The surface this nanobody covers is a largely helical patch on a phage protein from Peptostreptococcus. It combines exposed aromatic and aliphatic side chains with charged ones and a few accessible backbone groups.

Target sequence: MAKKNVEKKENEAVQERVEELYDKQDFIDNAKELGYERYIVVGALFDCDKDRLSKKELDNLVNKFLRK

Starting nanobody (VHH): QVQLVESGGGSVQAGGSLRLSCAASGNTESLKAMGWFRQGPGKEREGVASILTINGNAYYTDSVKGRFTISQDNAKNTIYLQMNSLKPEDTAMYFCAGAGPDFGSFFEPSEYEYWGRGTQVTVSS

In silico complex, binder last:
Amino acid sequence: MAKKNVEKKENEAVQERVEELYDKQDFIDNAKELGYERYIVVGALFDCDKDRLSKKELDNLVNKFLRK
Amino acid sequence: QVQLVESGGGSVQAGGSLRLSCAASGNTESLKAMGWFRQGPGKEREGVASILTINGNAYYTDSVKGRFTISQDNAKNTIYLQMNSLKPEDTAMYFCAGAGPDFGSFFEPSEYEYWGRGTQVTVSS
């Protein structure tokens, strides 16, 4: 029990330091804070199969969306 | 403000085709999304297809995917809905809708600020 809890906390901490994941609606709701118009985020995420993404992944999808 | 005027509705036999148009006027620069919704008798208004004006990307509900095509003109003030392989269940009043930059979802009627009066599509078997 204690060893399993420590490994779980370490994995969560590593994940938080290396990559922070948010669901699609979190990005849509916070688009302006991220420097995007809301409708751009909605369009960029619509066909994305992943339920949760990092900020870097969102930026890549937005770049692809706007280049088209 | 923005005004939306639909046209192209009518009656057609199952398997047939119709093409709807929606002309936008007024402050159309504020429109970032446009789309089609439909409402059958006694039913809630449901999404059909939407388009983002910036790049023409199109989005469809599963029930019409592969049969309907949404598009826009070069000035991005008119959208079209080409409806092929029509079925009796496609019978509905079809509404054009438009939304500004705070648009948050393609097929939720509450996300659209502007609405046309609708055009009737009737598909008989």
């Amino acid at each position: 029990m204690a060893k399993k809890n420590v490994e779980k906390k370490e994995n969560e901490a590593v994940q938080e330091r290396v990559e922070e994941l948010y669901d699609k609606q979190d990005f849509i709701d916070n688009a302006k804070e991220l420097g995007y118009e809301r409708y751009i985020v909605v369009g960029a995420l619509f066909d994305c199969d992943k339920d949760r993404l990092s900020k870097k992944e969102l930026d890549n999808l937005v770049n692809k969306f706007l280049r088209k | 403000q923005v005004q939306l005027v639909e046209s192209g509705g009518g009656s057609v036999q199952a398997g047939g085709s119709l093409r709807l148009s929606c002309a936008a006027s007024g402050n159309t620069e504020s429109l970032k999304a446009m789309g089609w919704f439909r409402q059958g008798p006694g039913k809630e208004r449901e999404g059909v297809a939407s388009i983002l004006t910036i790049n023409g990307n199109a989005y469809y509900t599963d029930s019409v995917k592969g049969r309907f095509t949404i598009s826009q003109d070069n000035a991005k003030n008119t959208i079209y809905l080409q409806m092929n392989s029509l079925k009796p269940e496609d019978t509905a009043m079809y509404f054009c809708a438009g939304a500004g930059p705070d648009f948050g979802s393609f097929f939720e009627p509450s996300e659209y600020e502007y609405w046309g009066r609708g055009t009737q599509v009737t598909v008989s078997s």

Residues are numbered sequentially along each chain, not by an antibody scheme. Every structure and outcome here is computed, and none is measured in an experiment.

At the start, binder L52, N55 and N57 in CDR2 gather around target F65, while binder Y59 lies against target F46. From CDR3, P101 and F103 meet target Y39, F106 covers target V42, G43 and F46, and F107 also rests on F46. Binder D102 forms a salt bridge with target K32. The binder has its own K32, in CDR1, which leans on target Y39. Each variant is made from the baseline, meaning the best design so far, and compared with it.

The S105K variant shows essentially unchanged predicted binding. Binder S105 only grazes target V42, and the lysine does the same. The position seems peripheral enough to take a long, charged side chain at no cost, but with nothing gained, the baseline stays.

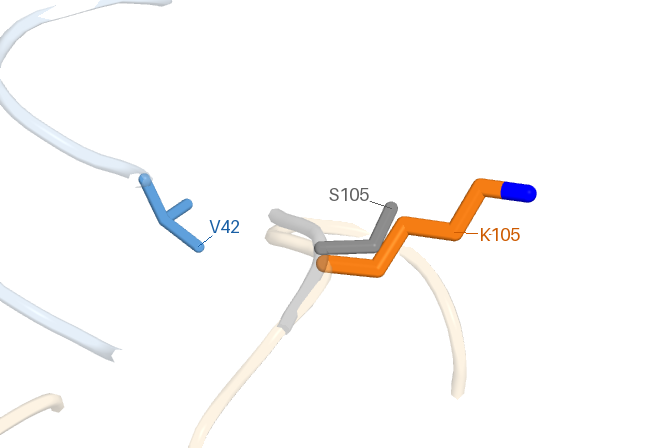
S105K beside target V42, with the old side chain in gray, the new one in orange and target residues in blue. Here and below, any dashes link polar atoms that lie close in one sampled model; the text counts only contacts that most of the models share.

If we introduce L52K+S105R, predicted binding is far looser. Binder L52 normally sits against target F65 and S105 skims target V42, but the variant cannot be placed reliably on the target. Since 105 accepts lysine, the likelier problem is a charge at the hydrophobic 52 contact, though the pair does not isolate it.

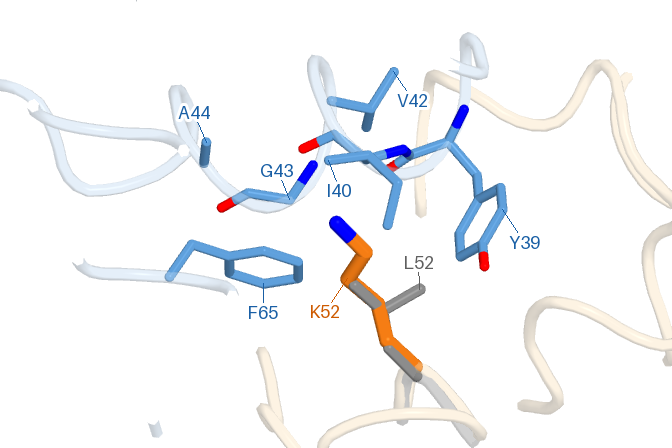
L52K overlaid on the earlier pose, near target Y39, V42, G43 and F65.

Binding is computed for N55V, which hurts it. Binder N55 hydrogen-bonds to the backbone of target F65 and lies against F65 and K68. Valine has no polar side-chain group to make such a bond, which may be why no dependable pose emerges.

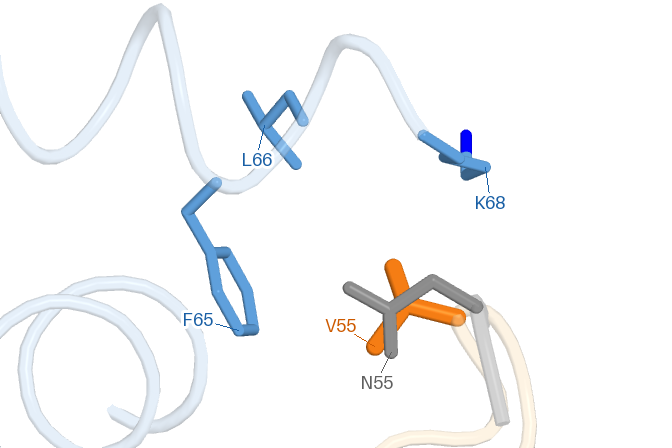
N55V with target F65, L66 and K68.

The Y59P+G104L variant shows greatly reduced predicted binding. Binder Y59 supplies a hydrogen bond to the target G43 backbone and a ring against F46, while G104 lightly brushes target I28, R38 and V42. The new pose is too uncertain to interpret. Proline removes the ring and could distort the strand, and leucine adds bulk, so either may be responsible.

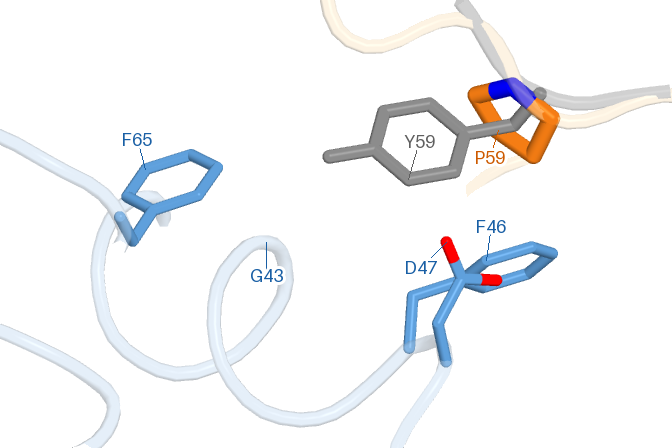
Y59P with target G43, F46, D47 and F65.

With F103Y, what we see is looser modelled binding. Binder F103 nestles against target Y39 and V42, and the tyrosine version has no well-defined pose. The only addition is a hydroxyl, suggesting that this nonpolar spot has little room for it or no partner to satisfy it.

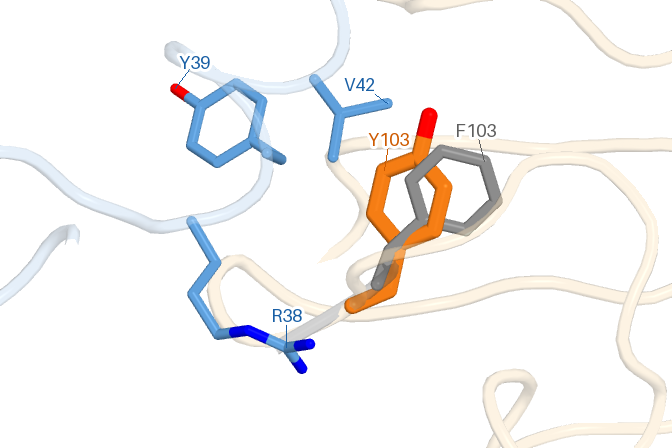
F103Y with target R38, Y39 and V42.

Y59H neither helps nor hurts computed binding. Histidine keeps a ring against target F46 but loses the hydrogen bond to the G43 backbone. Elsewhere, binder E111 gains a salt bridge with target R38, which may offset the loss. The baseline keeps its tyrosine.

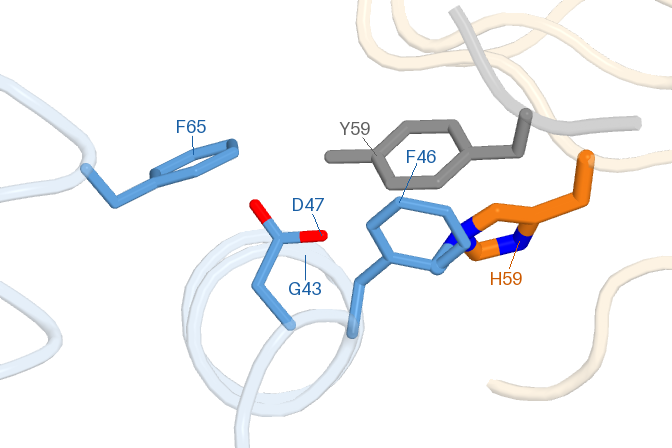
Y59H with target G43, F46, D47 and F65.

The L52E+F103Y variant shows much weaker predicted binding. It alters the binder's hydrophobic contacts with target F65 (from 52) and with Y39 and V42 (from 103), and no convincing complex results. The drop exceeds that of F103Y alone, so glutamate probably adds its own penalty, as expected for a charge against a phenyl ring.

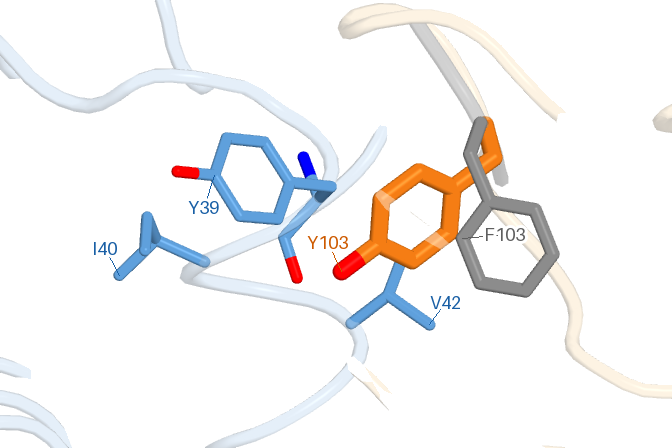
F103Y from L52E+F103Y, overlaid on the earlier pose near target Y39, I40 and V42.

If we introduce Y59N+P101Y, computed binding loosens sharply. Asparagine removes the binder's ring at 59 from target F46 and G43. Tyrosine replaces P101, which rests on target Y39 and shares a backbone-to-backbone hydrogen bond with it. Losing proline could change the shape of CDR3, but with an unresolved pose and two mutations, the cause stays open.

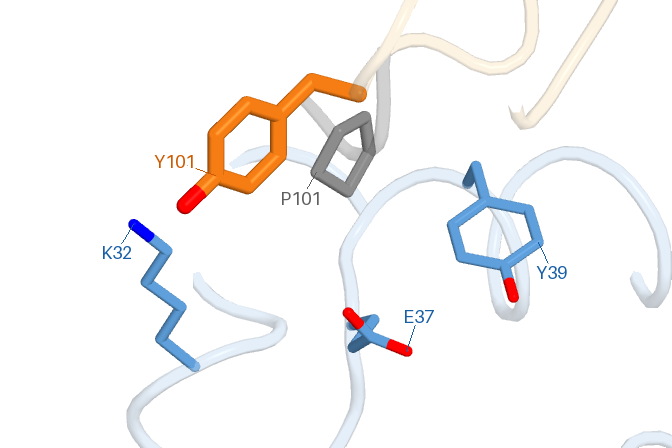
P101Y overlaid on the earlier pose, near target K32, E37 and Y39.

Binding is modelled for N57V, which leaves it about level. Binder N57 contacts target F65, and valine keeps that contact while also reaching K68. Extra nonpolar contact here apparently earns nothing, and the mutation is not kept.

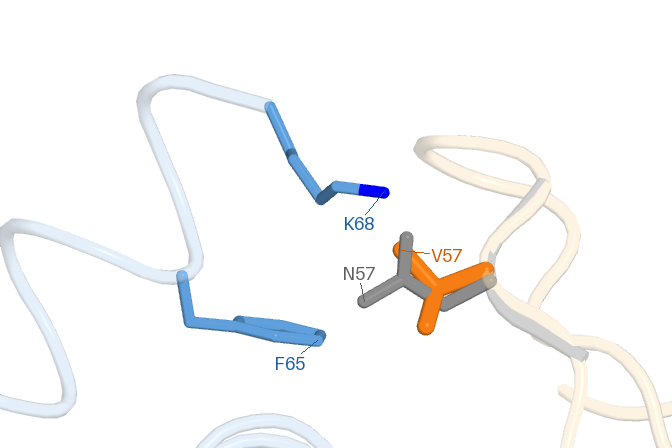
N57V with target F65 and K68.

The G104D variant shows reduced predicted binding. Binder glycine 104 is only just in reach of target I28, R38 and V42. An aspartate might be expected to pair with R38, yet the variant has no trustworthy pose, so the contacts offer no explanation. A short carboxylate may be poorly suited to the nonpolar I28 and V42.

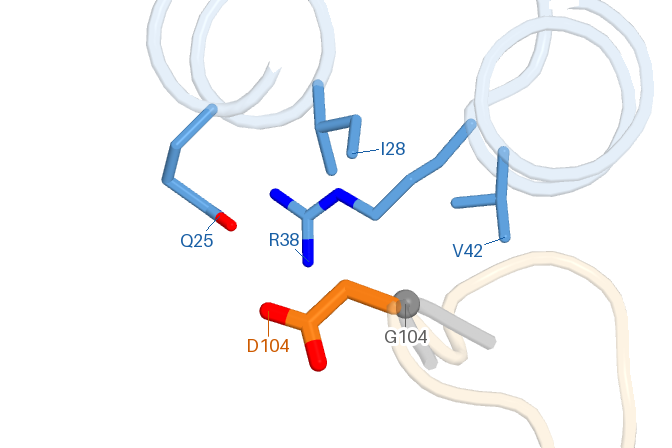
G104D with target Q25, I28, R38 and V42.

With G104H, predicted binding is tighter. Where glycine hardly reaches the target, histidine lies against I28 and R38 and hydrogen-bonds to R38. Binder D102 also trades its backbone hydrogen bond to R38 for a salt bridge with it. The imidazole plausibly suits this mixed site because it offers both a flat packing surface and polar nitrogens. This becomes the baseline.

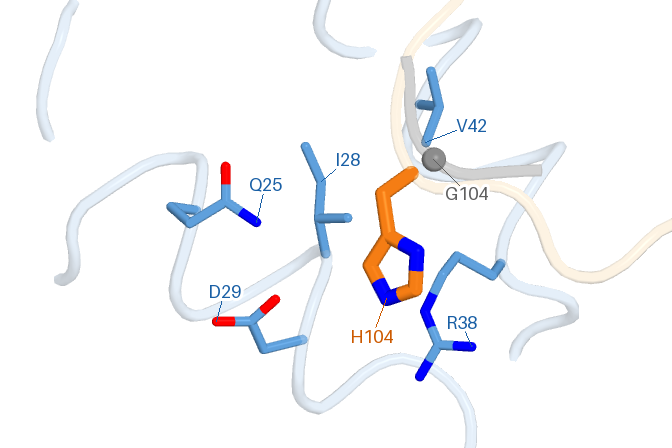
G104H with target Q25, I28, D29, R38 and V42.

Binding is computed for P101R, which weakens it. The proline's packing and backbone hydrogen bond with target Y39 disappear, and arginine finds no lasting partner. Binder K32 gains a salt bridge with target E37 and binder L52 reaches Y39, but CDR3 suffers. D102 loses its salt bridge with target R38 and sits near the like-charged E37, F103 leaves target V42, and H104 leaves target I28. Changes this widespread suggest that proline holds the loop in register.

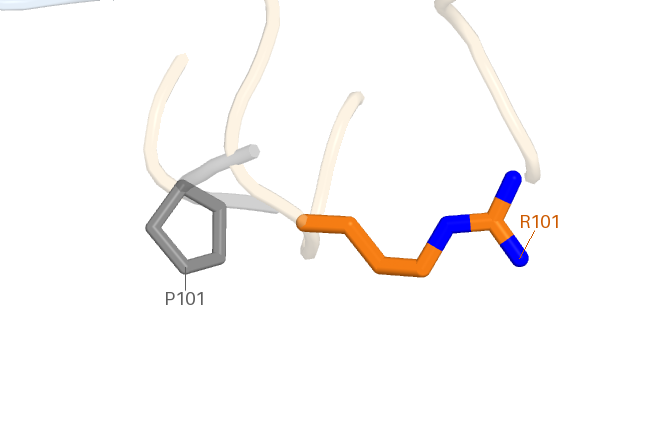
Close-up of P101R, with the old binder superimposed on the new pose.

The N57S variant shows improved predicted binding. Binder N57 presses on target F65, whereas serine only skims F65 and K68, so the contacts do not account for the gain. A smaller side chain may let CDR2 settle more comfortably, which would also fit valine's lack of benefit. N57S joins G104H in the baseline.

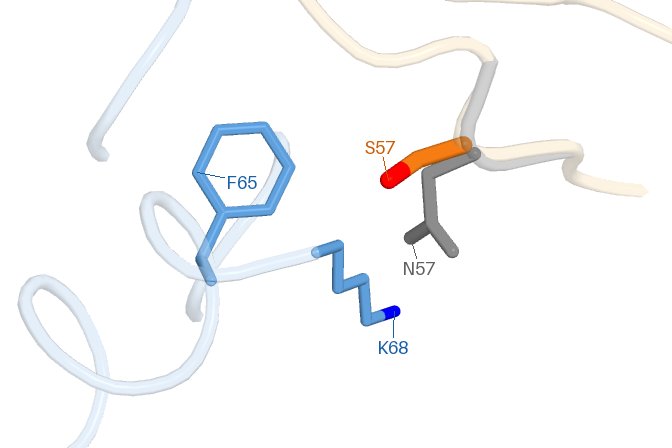
N57S with target F65 and K68.

If we introduce N55S, modelled binding is far looser, and the complex has no reliable arrangement. Serine can form hydrogen bonds, but it may be too short to reproduce binder N55's bond to the target F65 backbone or its packing on F65 and K68. Together with N55V, this points to a need for both the reach and the polarity of the amide.

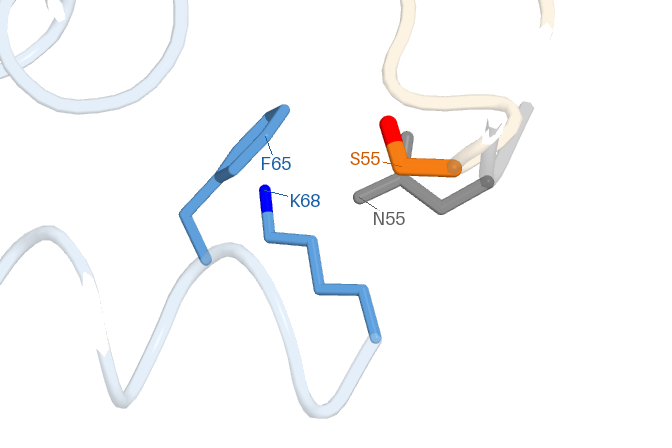
N55S overlaid on the earlier pose, near target F65 and K68.

F103L+E108K helps computed binding. In place of the phenylalanine's close fit on target Y39 and V42, leucine makes light contact with R38, Y39 and V42, and binder L52 now reaches Y39. Binder position 108 has no persistent target contact as either glutamate or lysine. A smaller residue at 103 may make room for its neighbors, or the charge reversal may act indirectly. The two cannot be separated, and both are carried forward.

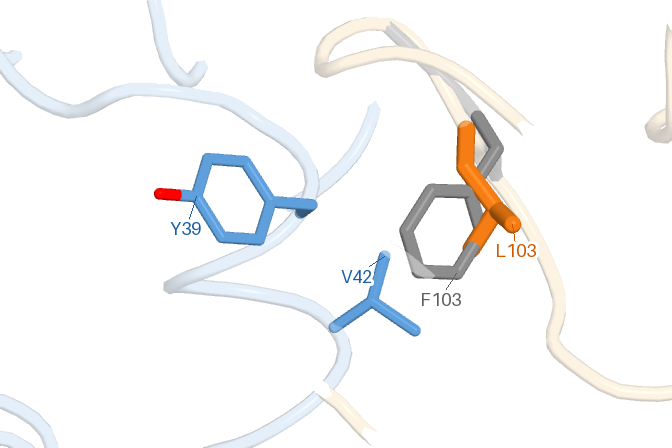
F103L with target Y39 and V42.

The F107V variant shows reduced predicted binding. Binder F107 rests on target F46, and valine no longer holds any contact with the target. Binder L103 moves closer to target Y39, but Y59 loses both its hydrogen bond and its packing with target G43. The large ring seems to cover F46 and also support the neighboring contacts.

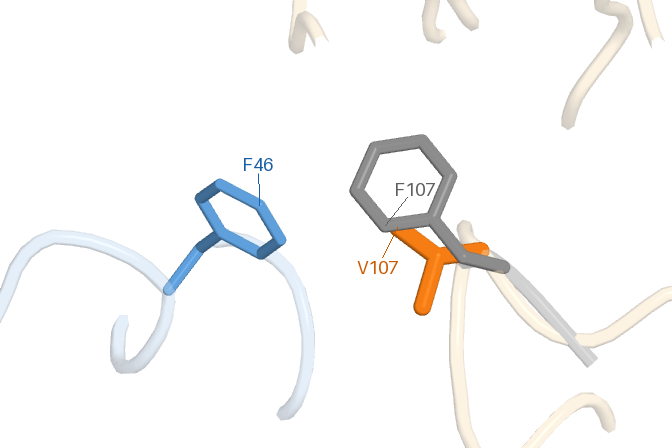
F107V with target F46.

With L52T+L103I, what we see is tighter predicted binding. Binder T52 stays on target F65 but gives up the leucine's contact with Y39, while I103 touches target R38, Y39 and V42 as lightly as leucine does. Around them, binder I54 settles onto target Y39, P101 gains contact with target E37, and S57 eases off F65. The two β-branched side chains may allow a better overall fit, though neither can be credited alone. The pair enters the baseline.

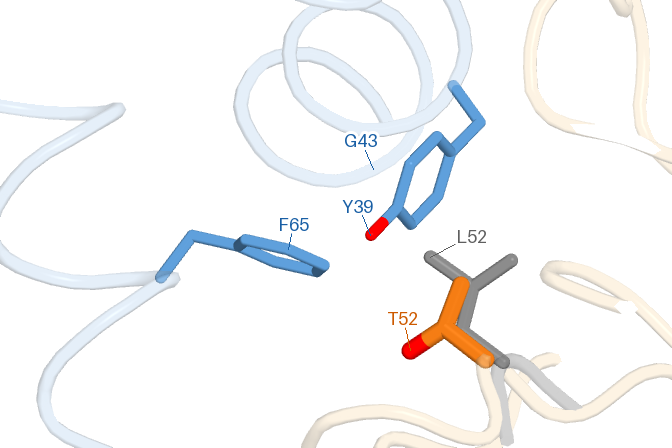
L52T with target Y39, G43 and F65.

Binding is modelled for Y59S+F106I, which hurts it badly. Both new binder residues still touch target F46, but S59 loses the hydrogen bond and packing with G43, and I106 no longer covers V42 or G43. Binder T52 gains target F46 and S57 regains F65. Against that, P101 leaves target E37, D102 loses its salt bridge with target K32, and F107 comes off F46. Glycine leaves a shallow hollow on a helix, and smaller residues probably cannot fill it as the two rings do, although their separate shares are unknown.

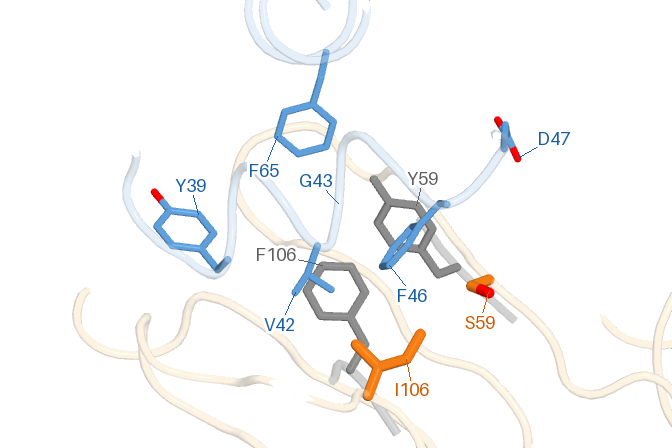
Y59S+F106I with target Y39, V42, G43, F46, D47 and F65.

The best design overall carries L52T+N57S+F103I+G104H+E108K relative to the start. Its predicted binding is far better than that of the starting nanobody, and its interface is modelled with confidence.

Final sequence: QVQLVESGGGSVQAGGSLRLSCAASGNTESLKAMGWFRQGPGKEREGVASITTINGSAYYTDSVKGRFTISQDNAKNTIYLQMNSLKPEDTAMYFCAGAGPDIHSFFKPSEYEYWGRGTQVTVSS

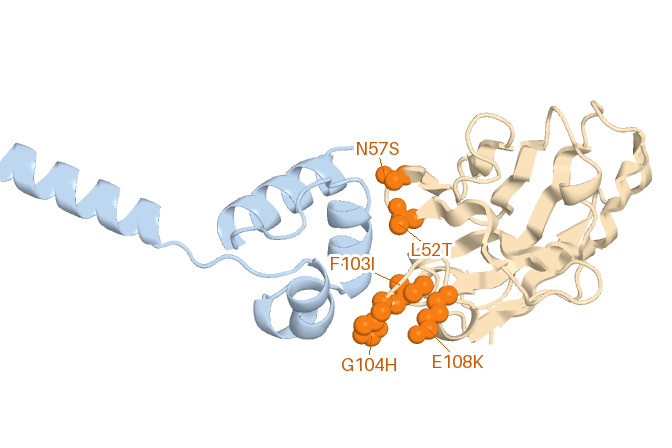
The final complex, with the target in pale blue, the binder in pale orange and the side chains that differ from the start as orange spheres.

For this target, the predictions favor aromatic cover over V42, G43 and F46, supplied by binder Y59, F106 and F107. Histidine is tolerated at 59, while every variant that removes one of these rings fares worse. They also favor two anchors to the target backbone: binder N55 at F65, and the backbone of binder P101 at Y39, a residue further enclosed by binder K32 and I54. On the charged side, binder D102 pairs with target K32 and R38, and histidine at 104 fits against target I28 and R38.

Between these anchors, the predictions lean toward modest side chains: serine at binder 57 and, on the evidence of paired mutations, threonine at 52 and an aliphatic residue at 103. Binder 105 and 108 contribute little direct contact and can carry lysine. The changes they disfavor are replacing N55 or P101, shrinking F107, placing tyrosine at 103 or aspartate at 104, and probably putting either charge at 52.